Nanobody variants against a bacterial DUF3568 family protein

Target sequence: MPGIRDTVTSRYERPMDQVLNSAREVLSRTGTLTGDDVVNNAVSAKIDNRNVWVTVAEVEPLVTEVKVRVRSSRGTGDQAMAAEIDKQIALGLVVTP

Starting nanobody: QVQLVESGGGMVQPGGSLRLSCAASGFTFGDYFMSWVRRAPGKGPEWVSSHTIDPGLQLYADSVKGRFTISRDNAKNTLYLQMNSLKPEDTALYYCAKLNIEGHKTRADWGQGTQVTVSS

The site centres on the target helix carrying E84, K87, Q88 and L91. Around it lie the R11–R14 stretch, R29 and T30 on another helix, and the C-terminal tail. All three nanobody CDRs and several framework residues make contact. Numbering is sequential along each chain, not by an antibody scheme.

The structures are computed, so every effect on binding is a prediction rather than a measurement. Each round modifies the running best, and its substitutions carry forward only if the variant outperforms it.

Round 1. F33P in CDR1 replaces a ring lying against target E84 and K87, and L99E in CDR3 replaces a leucine against K87, A90 and L91. The variant underperforms badly in silico. No reliable pose emerges, so the cause is uncertain, though losing both hydrophobic contacts with the helix is plausibly costly.

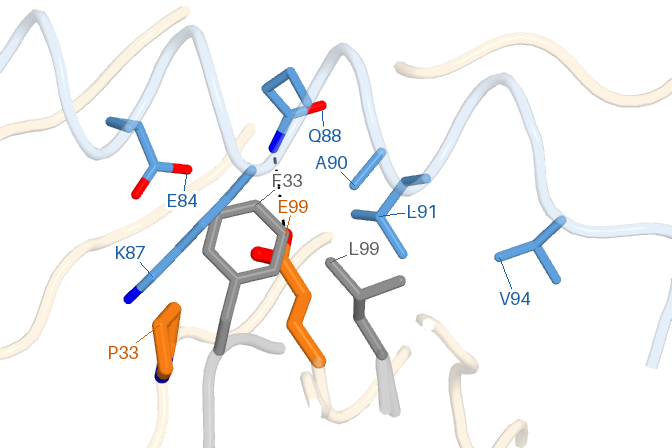
F33P and L99E near target E84, K87, A90 and L91, with old side chains gray, new ones orange and target residues blue. Throughout, dashed lines are the polar contacts of just the one model drawn; the description keeps to bonds found in a majority of the models.

Round 2. H104Y and T106P alter CDR3. H104 lies along target R11–E13, hydrogen-bonding to the backbone, while T106 touches Y12 and hydrogen-bonds to R14. The pair is predicted to stabilize the complex and carries forward. Y104 gives up the R11 bond, keeps the backbone bond with E13 and reaches V63. P106 nestles among target Y12, R14, A90, L93 and V94. Broader nonpolar packing probably outweighs the lost hydrogen bonds.

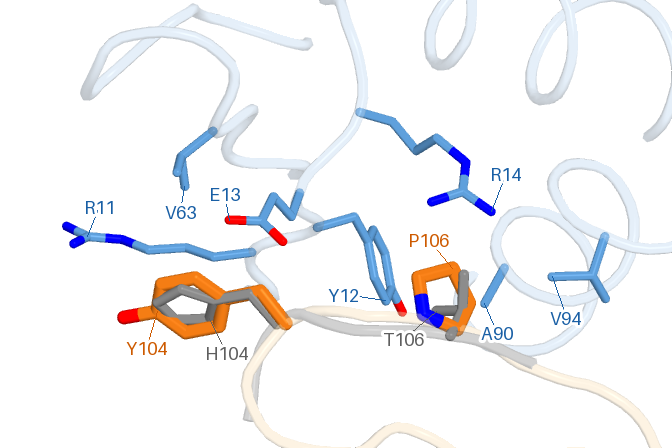
H104Y and T106P with target R11–R14, V63, A90 and V94.

Round 3. I53E and Q58T change CDR2 residues that have no stable target contact. This variant outperforms in silico and becomes the running best. E53 forms a salt bridge with target K87, and T58 grazes E84. Binder F33 gains contact with Q88 and the L59 backbone bonds to E84, while L57 leaves M81. Charge pairing may help, but neither substitution is tested alone.

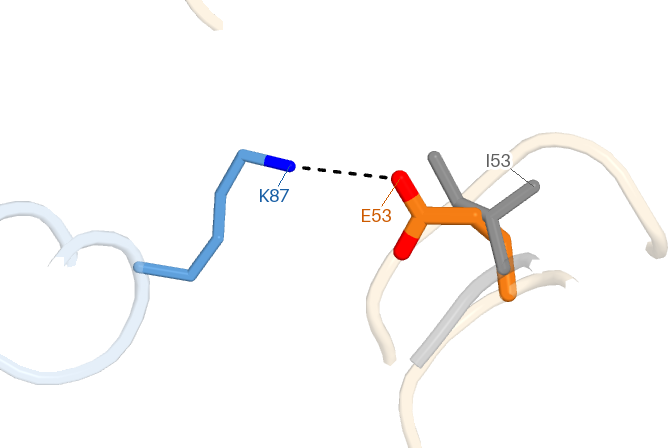
I53E beside target K87.

Round 4. In CDR2, T52S shortens a side chain resting on target E84, and L57T replaces one touching A80. Together they are predicted to stabilize the complex, and both are kept. S52 only brushes E84, which now meets binder T57 and hydrogen-bonds to binder S50. Framework R39 gains bonds to target T96 and P97. Smaller side chains may let CDR2 settle around the glutamate.

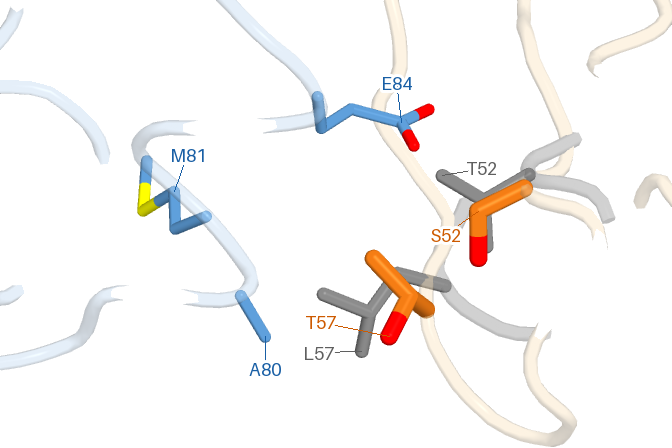
T52S and L57T with target A80, M81 and E84.

Round 5. P55G replaces a CDR2 proline without steady contacts, and R107S a CDR3 arginine that skims target V94. Performance in silico is essentially unchanged, so neither is kept. The new residues engage the target as little as the old, suggesting that these side chains contribute little.

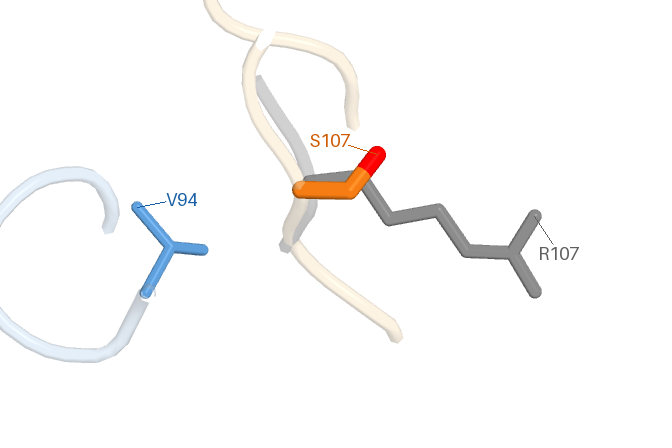
R107S beside target V94.

Round 6. I101M and G103N fall in CDR3, where I101 touches target Y12 and G103 has no lasting contact. The prediction is a large destabilization. M101 still meets Y12 and N103 gains no partner, but binder P106 loses Y12. Either the longer side chain or the loss of glycine's backbone freedom may distort the loop.

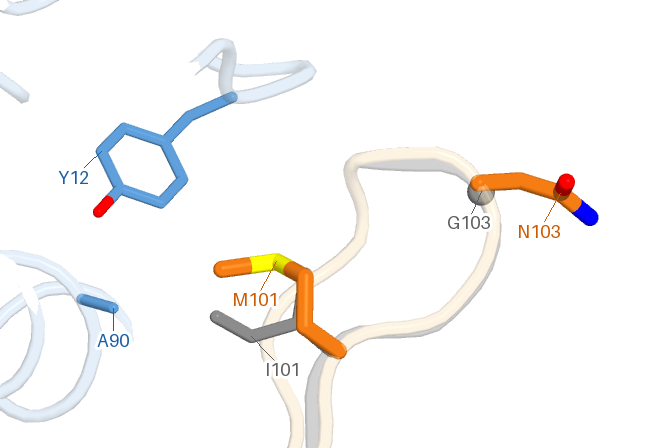
I101M and G103N near target Y12 and A90.

Round 7. I101L changes the same Y12 contact, and Y104H replaces the tyrosine spanning target R11–E13 and V63. The variant underperforms the running best in silico. L101 adds K87, while H104 regains the R11 backbone bond but stops packing against Y12, E13 and V63. As in round 2, the larger ring seems worth more than that bond.

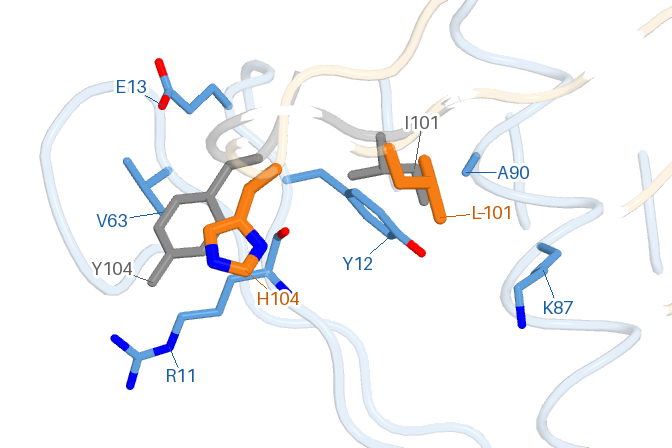
I101L and Y104H with target R11–E13, V63 and K87.

Round 8. Y104V removes that tyrosine, and K105R replaces the neighbouring lysine, which forms a salt bridge with target E13. The pair is predicted to destabilize the complex. R105 preserves the bridge, and V104 retains R11–E13 but misses V63. Contacts at the target's tail also shift from T96 toward V95. Valine's short reach is one likely cost.

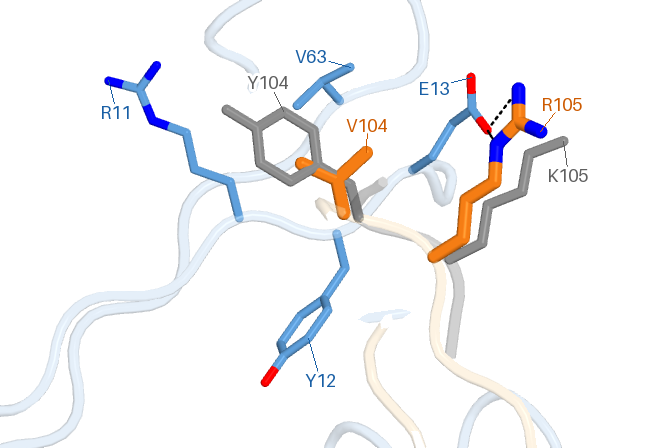
Y104V and K105R with target R11–E13 and V63.

Round 9. F33Y adds a hydroxyl to the ring against target E84, K87 and Q88, and L99K replaces the leucine against K87, A90 and L91. In silico, the variant underperforms by a wide margin. It cannot be placed confidently on the target. Read with round 1, this suggests that the largely nonpolar patch facing position 99 disfavors either charge, although both rounds also change F33.

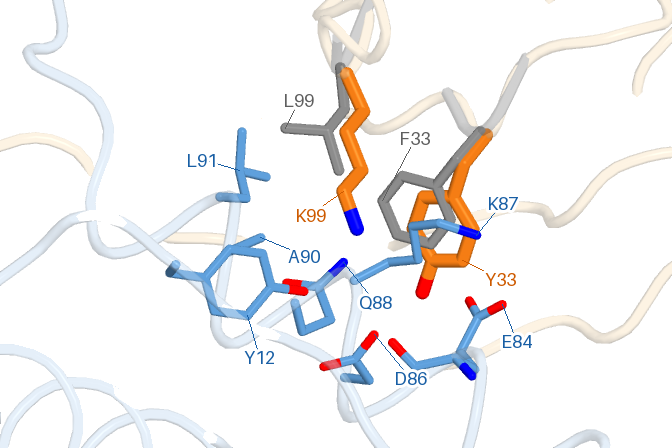
F33Y and L99K laid onto the earlier design's pose, near target E84, K87, Q88, A90 and L91.

Round 10. L59I and L99I alter the CDR2 leucine touching target T30 and E84 and the CDR3 leucine touching K87, A90 and L91. Strong destabilization is predicted. I59 keeps only T30 and I99 only L91. Target E84 gains contact with binder S52 but loses its bond to S50. Since hydrophobicity hardly changes, branching nearer the backbone probably spoils the fit.

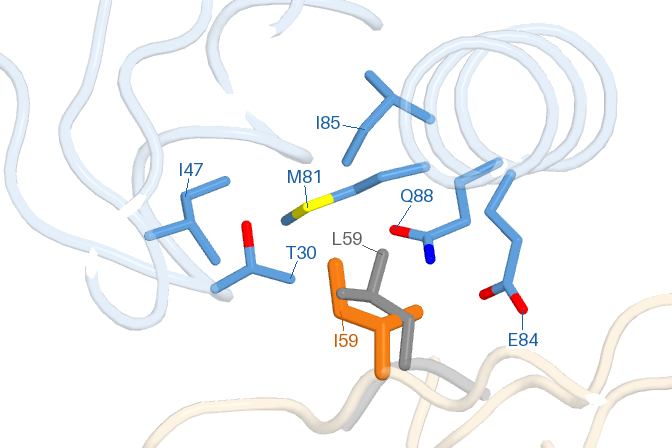
L59I near target T30, E84 and Q88.

Round 11. S35T enlarges a CDR1 serine that grazes target Q88 and L91, and K105G removes the lysine paired with E13. The result underperforms severely in silico. T35 now rests on L91 and the binder's P106 backbone bonds to R14, but the salt bridge disappears and framework D62 leaves T30. Lost charge pairing and a looser CDR3 are plausible causes.

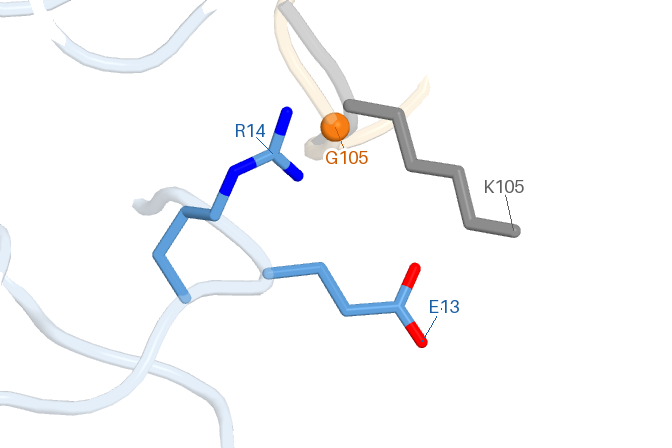
K105G beside target E13 and R14.

Round 12. P106L replaces the CDR3 proline set among target Y12, R14, A90, L93 and V94, and R107M the arginine skimming V94. These are predicted to destabilize the complex greatly. L106 loses R14 and V94, M107 stays peripheral, and framework R39 and Y95 release the tail, although W110 gains target V95. Proline's compact, rigid ring probably suits this spot better than leucine does.

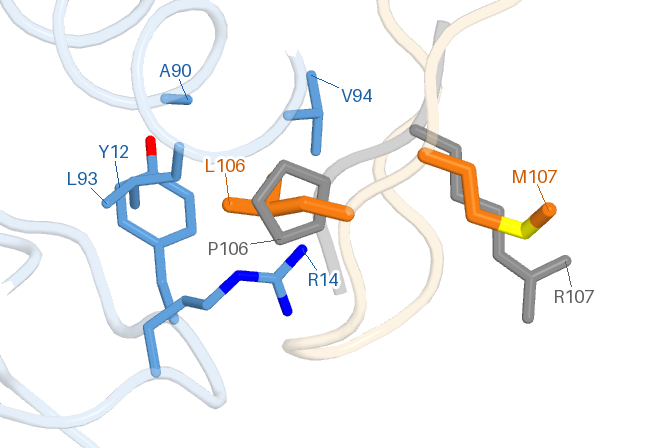
P106L and R107M with target Y12, R14, A90, L93 and V94.

Round 13. F33P removes the aromatic ring against target E84, K87 and Q88, while S50T alters the CDR2 serine bonded to E84 and Q88. The variant underperforms heavily in silico. P33 touches only K87, T50 bonds only to Q88, and binder E53 sits close to target E84. Reduced helix coverage and repulsion between the glutamates may both contribute.

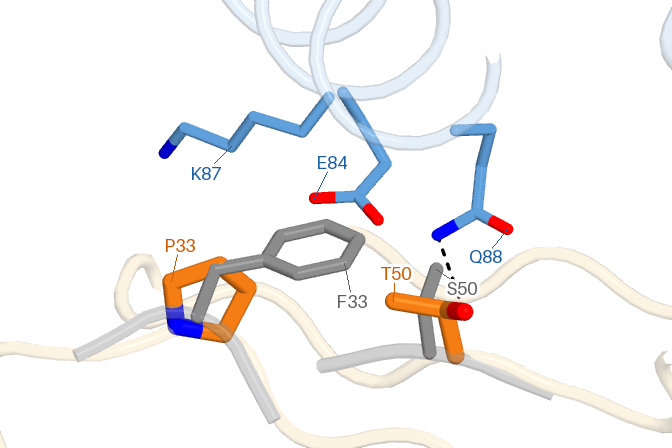
F33P and S50T with target E84, K87 and Q88.

Round 14. F33Y modifies the same ring, and S52R replaces the CDR2 serine brushing target E84. The modelled complex is destabilized. Y33 hydrogen-bonds to E84 but leaves Q88, and R52 hardly reaches A83 and E84. Binder W47 and S50 lose their hydrogen bonds to the helix, suggesting that the added bulk disrupts this polar network.

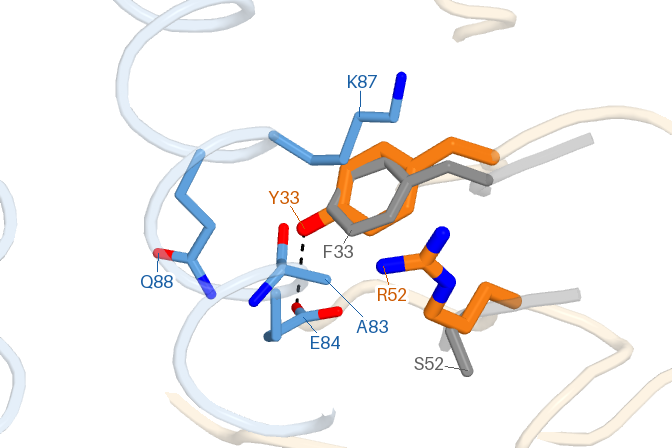
F33Y and S52R with target A83, E84, K87 and Q88.

Round 15. T57Y replaces the CDR2 threonine on target E84, and Y104E the CDR3 tyrosine on R11–E13 and V63. This combination underperforms in silico. Y57 adds A80 and M81, but E104 loses V63 and brings negative charge near E13, while framework R39 loses its tail bonds. Repulsion and lost packing may outweigh the new helix contacts.

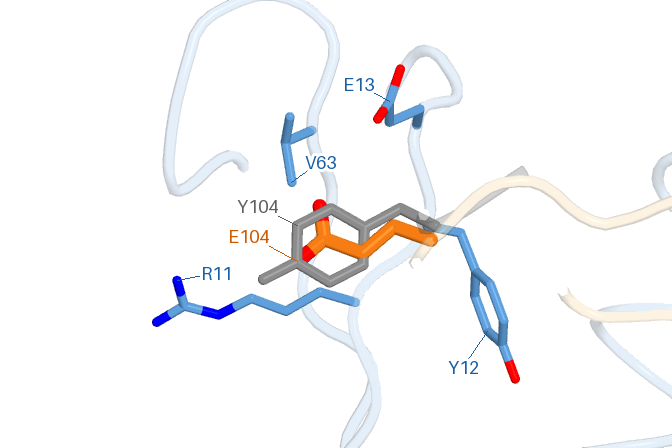
Y104E with target R11–E13 and V63.

Round 16. T58N and L59Y alter CDR2, where T58 grazes target E84 and L59 contacts T30 and E84. They are predicted to destabilize the complex. N58 has no stable contact, Y59 loses T30, and framework R39 and W47 lose their hydrogen bonds to the target. Together with round 10, this hints that leucine's shape best spans the two helices.

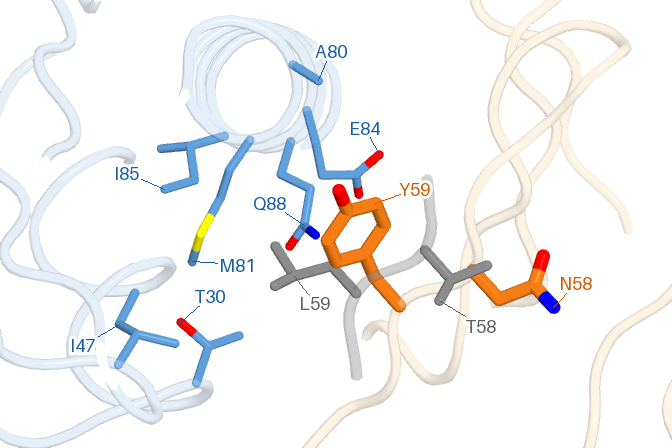
T58N and L59Y near target T30, E84 and Q88.

The best design overall comes from round 4 and carries T52S, I53E, L57T, Q58T, H104Y and T106P. It far outperforms the start in silico, and its interface is modelled with confidence.

Final nanobody: QVQLVESGGGMVQPGGSLRLSCAASGFTFGDYFMSWVRRAPGKGPEWVSSHSEDPGTTLYADSVKGRFTISRDNAKNTLYLQMNSLKPEDTALYYCAKLNIEGYKPRADWGQGTQVTVSS

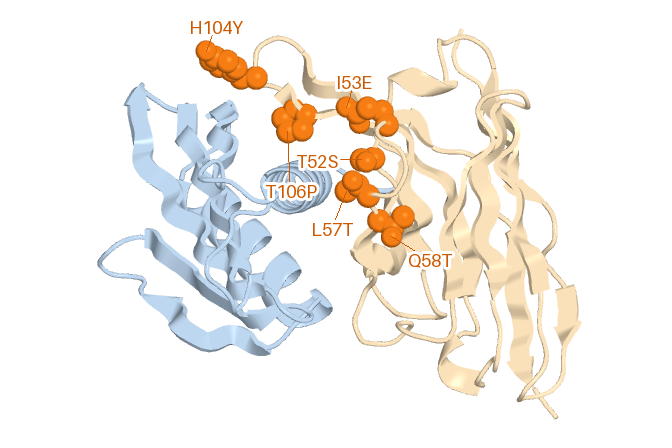
The final complex, with the target pale blue, the binder pale orange and side chains that differ from the start as orange spheres.

Because substitutions come in pairs, preferences at single positions are inferences. On the target's main helix, the predictions favor phenylalanine at binder position 33, leucines at 59 and 99, and hydrogen bonds from W47 and S50, with small polar residues at 52 and 57. Glutamate at 53 may help, although its K87 salt bridge is not a steady contact in the final model.

Along target R11–R14, they favor isoleucine at 101, glycine at 103, a tyrosine at 104 that reaches V63, a positive side chain at 105 facing E13, and proline at 106. Framework D62 and K65 hold the region around target T30, while R39, P45, Y95 and W110 hold the tail, though none of these is varied. The predictions argue against charge at 99, isoleucine at 59 or 99, proline or tyrosine at 33, extra bulk at 50 or 52, and a small or acidic residue at 104.